# Substitutions in a minibinder against a DUF6292 domain-containing protein

The target was a DUF6292 domain-containing protein from Pseudonocardiaceae.

Target sequence: MIDDLRDYLAAVSAQVGVGLESCCWGSEAPAWAYVALDWRLSGRDVALLWDAGSGWSIATEPDMGRDLDVVARLDGEVSPPPAAVADFVAALRSDASPEATTAA

Starting binder sequence: SLDDAERELEKLMQQALREFRENAKDPKKLLEILEKLREKIAEAAKEFAKTMNAEEQFKLKLFMIVYLGKVIRIYVAFMRQN

In silico complex, binder last:
């Protein structure tokens, strides 16, 4: 149960390497959140999505257009500890295609 | 309507873009602009939702999230210039 969505998102965002300035959220039912991550997957920006009904997901955003393409879902608890969300993100990065890691 | 809501959200984003450009070298102002825009977008979406059914409200929320995401990424791009 989340008593303060803002505080939860602050912790999650910090664990994944960003901050609240990269987050948006709404507490109206159903509650929701968006976190802009600072890396890309397959040439697209990556974001975390959350809602009180389905929990966390990772999505990619095309540079043009308005679609969000969900590429992974965190099974289990809707509101897991922030570290579990960070582990979910790290596992995707580790398992993700080499294209997302086009070296400098 | 959803079309009207999208046009309003686009206008708010364009206004914020101009403010970001005008204040590109002022990190405190950039954050202030972002925070104000988030409030304006959420408020506009809430107002439009009052006249919408559940399916339309769901689509409106997705539009709002997309526009908020675009603005956040623009903010980050300007902050990288500082």
């Amino acid at each position: 149960m989340i008593d303060d969505l803002r505080d939860y998102l602050a912790a999650v965002s910090a664990q994944v390497g960003v901050g609240l300035e990269s987050c948006c959220w709404g507490s109206e039912a159903p509650a929701w959140a968006y976190v802009a991550l600072d890396w890309r997957l397959s040439g697209r920006d990556v974001a975390l999505l959350w809602d009180a009904g389905s929990g966390w997901s990772i999505a990619t955003e095309p540079d043009m257009g308005r679609d969000l393409d969900v590429v992974a879902r965190l099974d289990g608890e809707v509101s897991p500890p922030p570290a579990a969300v960070a582990d979910f993100v790290a596992a995707l990065r580790s398992d993700a295609s080499p294209e997302a890691t086009t070296a400098a | 309507s959803l079309d009207d809501a999208e046009r309003e959200l686009e206008k708010l984003m364009q206004q914020a873009l101009r403010e970001f450009r005008e204040n590109a070298k002022d990190p405190k102002k950039l954050l202030e602009i972002l925070e104000k825009l988030r409030e304006k977008i959420a408020e506009a979406a809430k107002e439009f939702a009052k006249t919408m059914n559940a399916e339309e409200q769901f689509k409106l929320k997705l539009f709002m999230i997309v526009y908020l995401g675009k603005v956040i990424r623009i903010y980050v791009a300007f902050m990288r210039q500082n």

All structures and effects on binding were computed predictions, not measurements.

## V66D

Replacing V66 in the binder's third helix with aspartate gave a much lower predicted affinity than the starting design. The valine had rested against target loop residues R66 and L68, whereas the variant could not be placed reliably on the target. The cost of burying a carboxylate beside the leucine probably outweighed any attraction to the arginine. The starting design remained the template, the best design so far and the basis for the next variant.

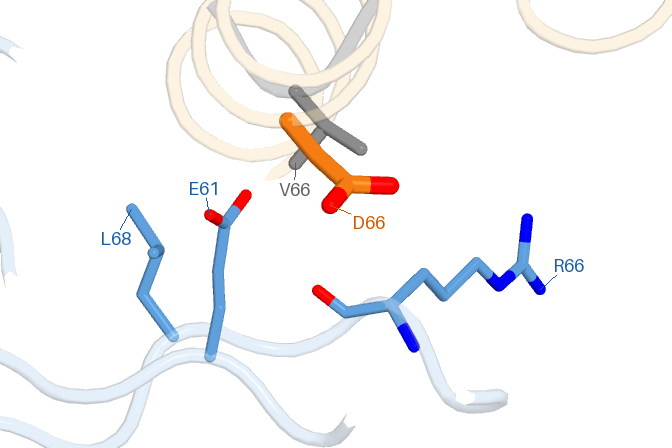
V66D beside target E61, R66 and L68, with the old side chain in gray, the new one in orange and target residues in blue. In every panel, a dashed line is a polar contact in that particular model; a bond that most other predictions lack is treated as absent in the text.

## F63H

F63H, also in helix 3, left predicted affinity about the same. Phenylalanine and histidine each only grazed target R66, suggesting that neither ring contributed much. Elsewhere, binder L34 lost its contact with target E21, and binder R38 its hydrogen bond to the backbone of target L20, at no evident cost. The substitution was not kept.

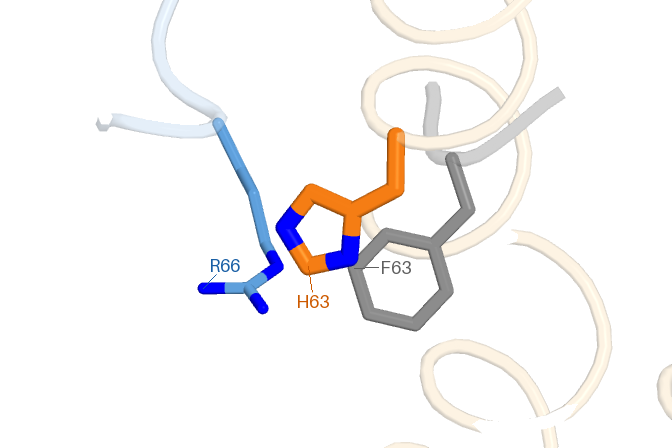
F63H shown with target R66.

## R38Y and V66D

When R38Y was combined with V66D, predicted affinity fell far below the template's, and neither was retained. From helix 2, binder R38 had hydrogen-bonded to the backbone of target L20, E21 and C23 and lain against C24, while binder V66 had met target R66 and L68. The variant had no dependable binding geometry. Because V66D alone had already been very damaging, the effect of the tyrosine could not be separated out.

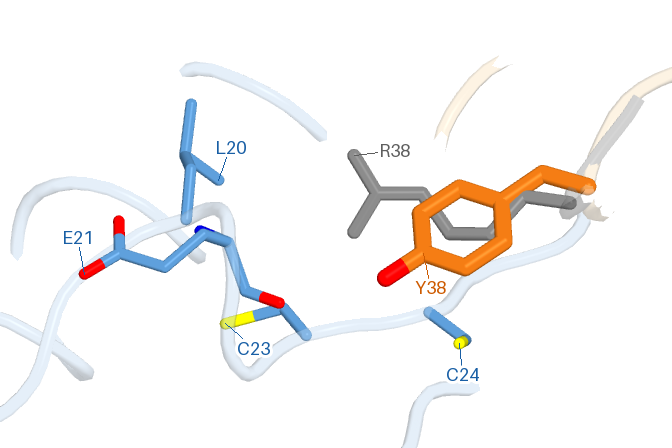
R38Y with target L20, E21, C23 and C24, the variant superposed on the template's pose.

## G69L

Predicted affinity was much lower with leucine in place of binder G69, so the glycine stayed. It had only brushed Y34 on a target strand, and the leucine variant yielded no convincing complex. Having no side chain probably allowed helix 3 to lie close to the strand, in a space too tight for leucine.

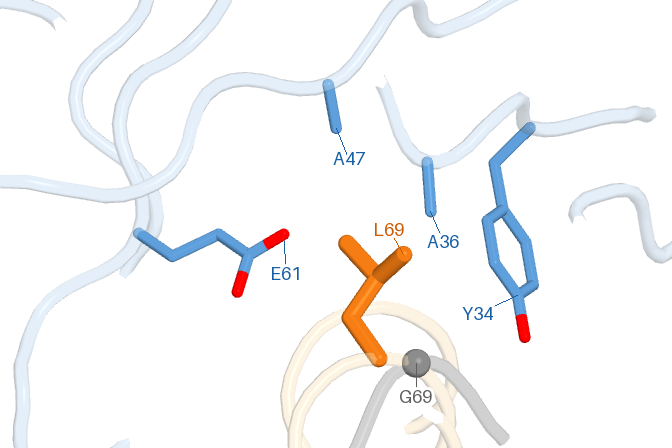
G69L among target Y34, A36, A47 and E61.

## V66L

The V66L variant roughly matched the template in predicted affinity and was not adopted. Leucine kept the valine's contact with target R66 but not with target L68. Binder L34 also parted from target E21, and binder R38 from the backbone of target L20. Set beside V66D, this suggested that the position tolerated a different nonpolar shape far more readily than a negative charge.

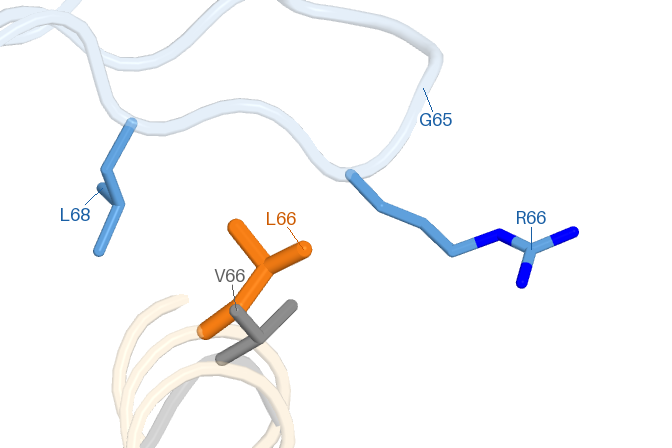
V66L next to target G65, R66 and L68.

## L68W

Tryptophan in place of binder L68 lowered predicted affinity, and the template was left as it was. The leucine, in helix 3, had packed against target strand residue C24. The variant's placement was too uncertain to assign new contacts, but the indole ring may have been too bulky for this part of the interface.

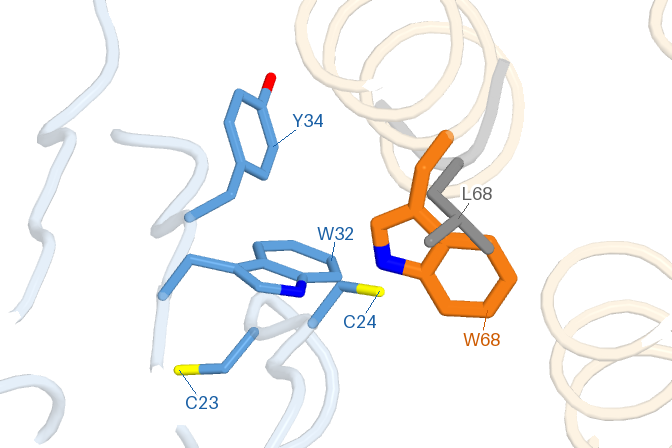
Binder L68W with target C23, C24, W32 and Y34.

## R73Y

R73Y brought a large drop in predicted affinity and was discarded. From helix 3, the arginine had formed salt bridges with target D45 and E61, hydrogen-bonded to Y34 and the backbone of L37 and V46, and packed against A36 and D45. No reliable complex emerged with tyrosine. A rigid, neutral ring presumably could not replace a flexible cation that donated hydrogen bonds in several directions within an acidic site.

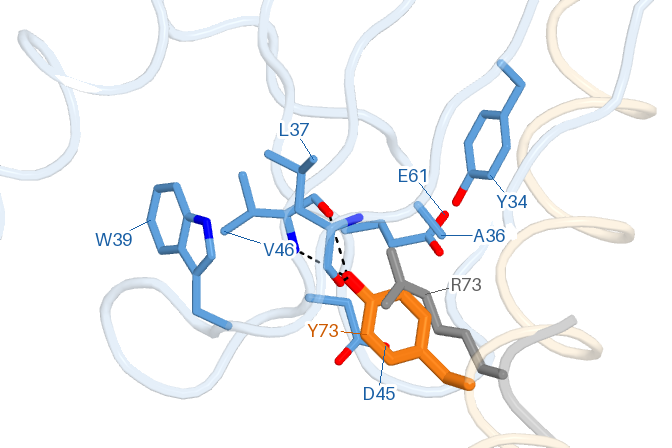
R73Y surrounded by target Y34, A36, L37, D45, V46 and E61.

## I72S

With serine replacing binder I72, predicted affinity was lower. Isoleucine had reached from helix 3 to target S22, C24 and Y34, while serine made only glancing contact with target E21, S22 and C24. The small polar side chain probably left this surface poorly covered. The template kept its isoleucine.

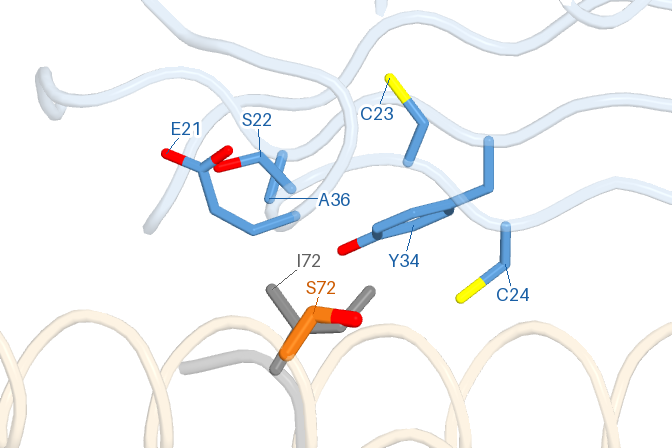
I72S facing target E21, S22, C24 and Y34.

## I65W

The helix 3 substitution I65W resulted in lower predicted affinity and was set aside. Tryptophan preserved the isoleucine's contacts with target W32, Y34 and L68 and extended to target L49. However, binder L34 no longer met target E21, and binder K61 lost its packing against target W32. Accommodating so large a ring may have shifted the binder enough to outweigh the added contact.

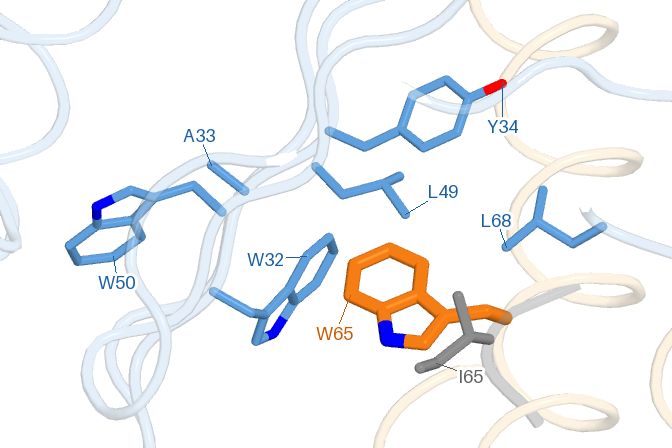
I65W with target W32, Y34, L49 and L68, the old binder superposed on the new pose.

## I65E

Glutamate at binder position 65 made predicted affinity much lower, and isoleucine was retained. Where I65 had nestled against target W32, Y34 and L68, the variant had no well-defined position on the target. These aromatic and aliphatic side chains probably offered little compensation for stripping water from a carboxylate.

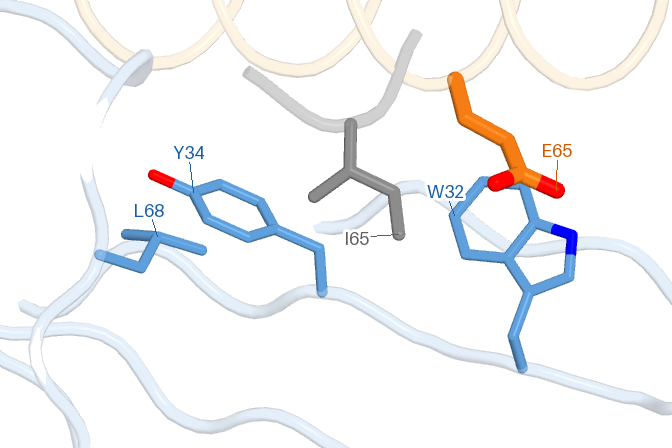
I65E alongside target W32, Y34 and L68.

## L68I

Predicted affinity was essentially unchanged by binder L68I, which was not carried forward. Isoleucine lay against target C24 as leucine had, although binder I72 lost its own contact with that cysteine. Together with L68W, the result suggested that side-chain volume mattered more here than the position of the branch.

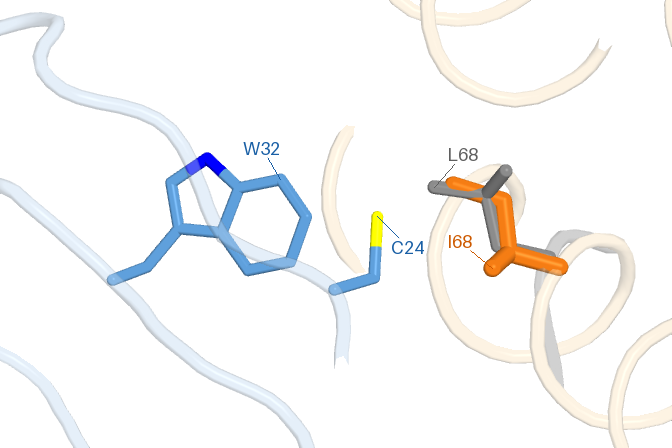
Binder L68I near target C24 and W32.

## V76R

V76R gave higher predicted affinity, and this variant became the template. Valine, near the end of helix 3, had scarcely reached target S22. Arginine hydrogen-bonded to that serine and to the backbone of target A36 and L37, and packed against target A36 and D38. Binder I72 also gained contact with target A36, while binder R73 gave up its hydrogen bond to target L37. The gain plausibly came from a long hydrogen-bond donor engaging polar groups beyond the reach of valine.

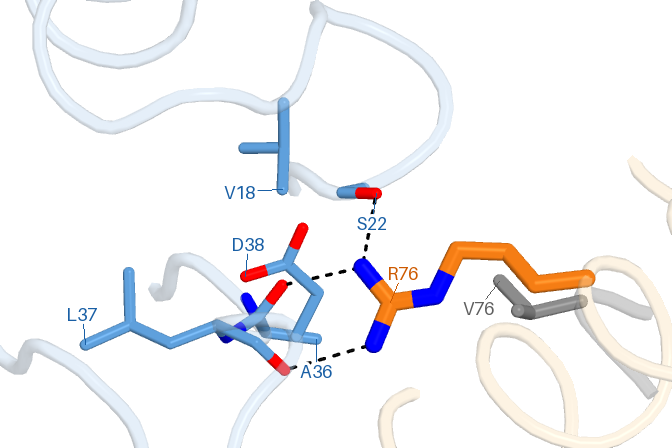
V76R with target S22, A36, L37 and D38.

## I65F

Predicted affinity rose when binder I65 was changed to phenylalanine, and I65F joined V76R in the template. Isoleucine had contacted target W32 and Y34 in this background; phenylalanine kept both and added target L49. Target W32 also gained packing from binder L68 while losing it from binder K61. A phenyl ring appeared to fill this hydrophobic patch more fully than isoleucine, without the excess bulk of tryptophan.

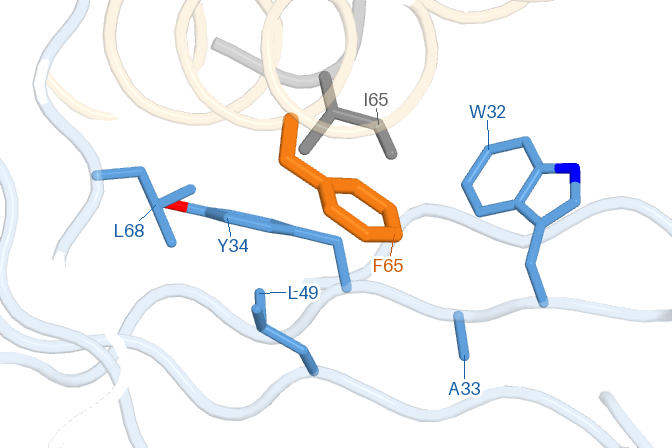
I65F among target W32, Y34, L49 and L68.

## R76N

Exchanging binder R76 for asparagine led to lower predicted affinity, so arginine was kept. The hydrogen bonds to target S22, A36 and L37 disappeared, as did the packing against target A36 and D38, leaving only marginal contact with target E21 and S22. Polarity alone therefore seemed insufficient: asparagine, like valine, was probably too short.

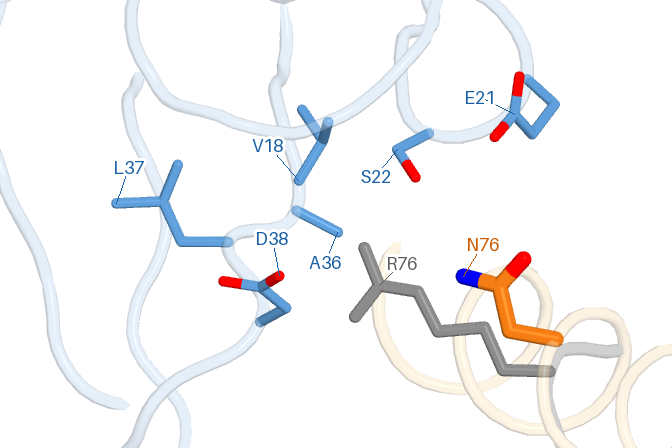
R76N shown with target E21, S22, A36, L37 and D38.

## R73M

The R73M variant had lower predicted affinity than the template and was dropped. Methionine still touched target D45, but lacked the arginine's salt bridges to target D45 and E61, its hydrogen bonds to Y34 and V46, and its packing against A36. As with tyrosine, the likely deficit was positive charge and hydrogen bonding, which a long, flexible side chain did not by itself supply.

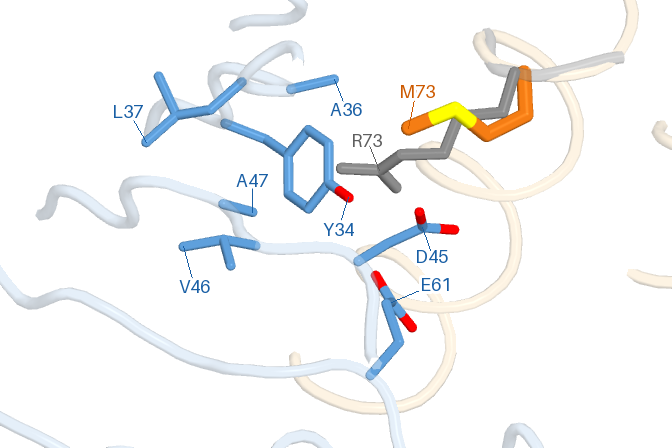
R73M amid target Y34, A36, D45, V46 and E61.

## L62A

Shortening binder L62 to alanine made no appreciable difference to predicted affinity. The leucine, in helix 3, had only skimmed target L68, and alanine lay at the fringe of target R66 and L68. This side chain apparently contributed little in this background. The template was unchanged.

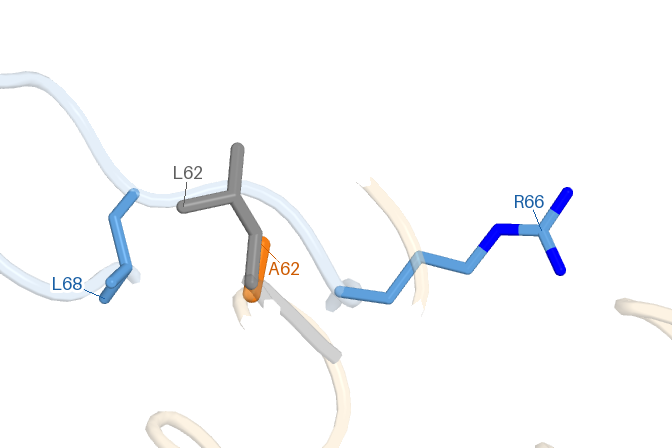
L62A beside target R66 and L68.

## K46R

Predicted affinity held about level with K46R in helix 2, and lysine remained in the template. Both side chains lay against target loop residue E28, but only lysine formed a salt bridge with it. That ion pair was perhaps worth little, as is common where water competes for the charges.

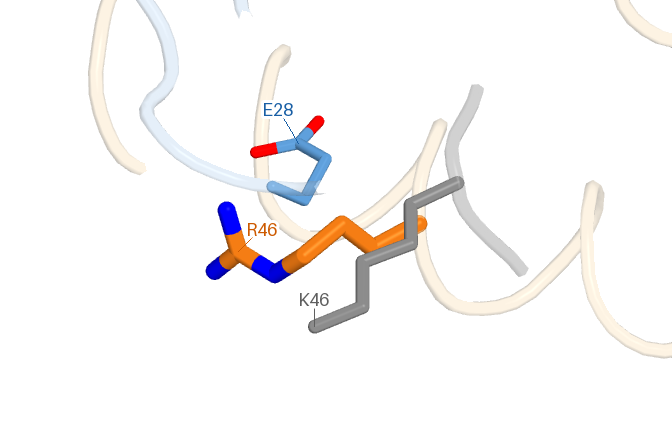
K46R next to target E28.

## F65R

Arginine in place of binder F65 lowered predicted affinity and was not retained. It still packed against target W32 and Y34 but did not contact L49. Binder L68 lost contact with target W32 and binder K46 its salt bridge with target E28, although binder R38 gained a hydrogen bond to the backbone of target E21. Arginine can stack on aromatic rings, but its charged end was probably a poorer match than phenylalanine for this nonpolar patch.

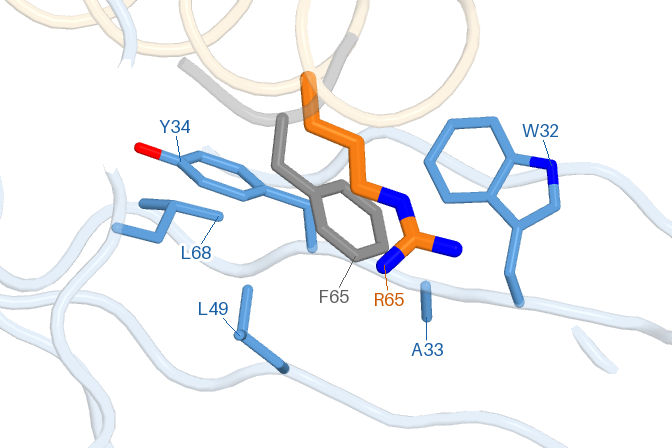
F65R facing target W32, Y34, L49 and L68.

## R38K and V66I

Together, R38K and V66I gave a much higher predicted affinity, and both were kept. In the template, binder R38 had only packed against target C24. Lysine held that contact and hydrogen-bonded to the backbone of target L20, E21 and C23, as arginine had in the starting design. At binder position 66, isoleucine retained the valine's contacts with target R66 and L68 and added P62 and D67. The compact ammonium group may have suited the backbone carbonyls, and the larger β-branched side chain may have fitted the loop more closely. Neither substitution was tested alone, so the gain could not be assigned to either.

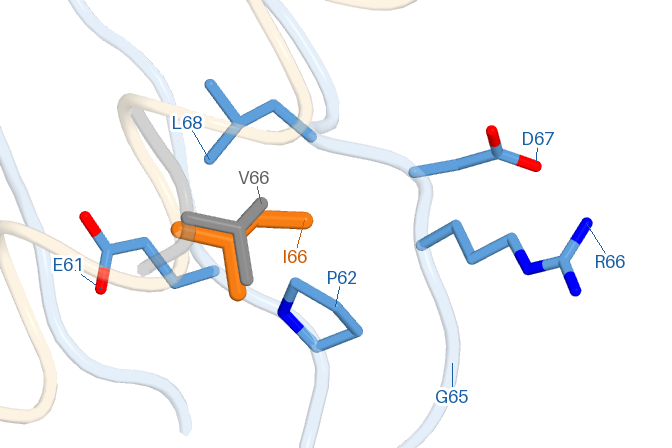
V66I with target P62, R66, D67 and L68.

## The design carrying R38K, I65F, V66I and V76R

The last variant was the best overall, with a predicted affinity far higher than that of the starting design.

Final binder sequence: SLDDAERELEKLMQQALREFRENAKDPKKLLEILEKLKEKIAEAAKEFAKTMNAEEQFKLKLFMFIYLGKVIRIYRAFMRQN

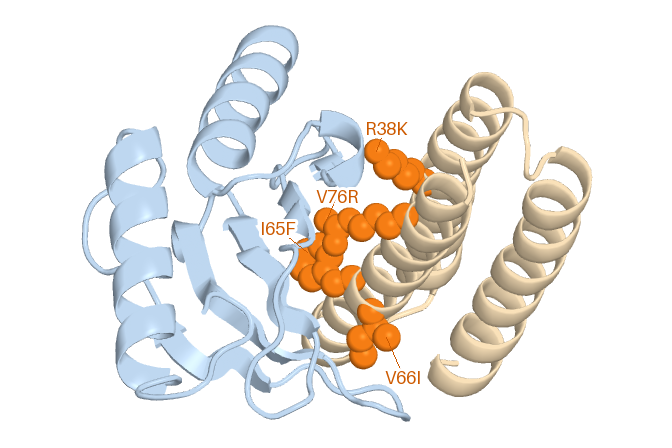
The whole final complex, with the target in pale blue, the binder in pale orange and side chains that differ from the start as orange spheres.

The predictions favored an interface carried mainly by binder helix 3, with closely fitted nonpolar side chains at its centre. Phenylalanine was preferred at binder position 65, against target W32, Y34 and L49. Around it, the favored binder residues were an aliphatic side chain at 66, leucine or isoleucine at 68, glycine at 69 and isoleucine at 72.

Beside this core, the predictions favored positively charged hydrogen-bond donors: binder R73 for target D45 and E61, and binder R76 for target S22 and the backbone of A36 and L37. Binder K38, favored in combination with I66, engaged the target backbone at L20, E21 and C23 from helix 2. Binder positions 46, 62 and 63 each tolerated the substitution tried there.

The binder changes to avoid, judged by predicted affinity, were a charge of either sign at 65, aspartate at 66, excess bulk (tryptophan at 65 or 68, leucine at 69), short polar side chains at 72 or 76, and neutral replacements for R73.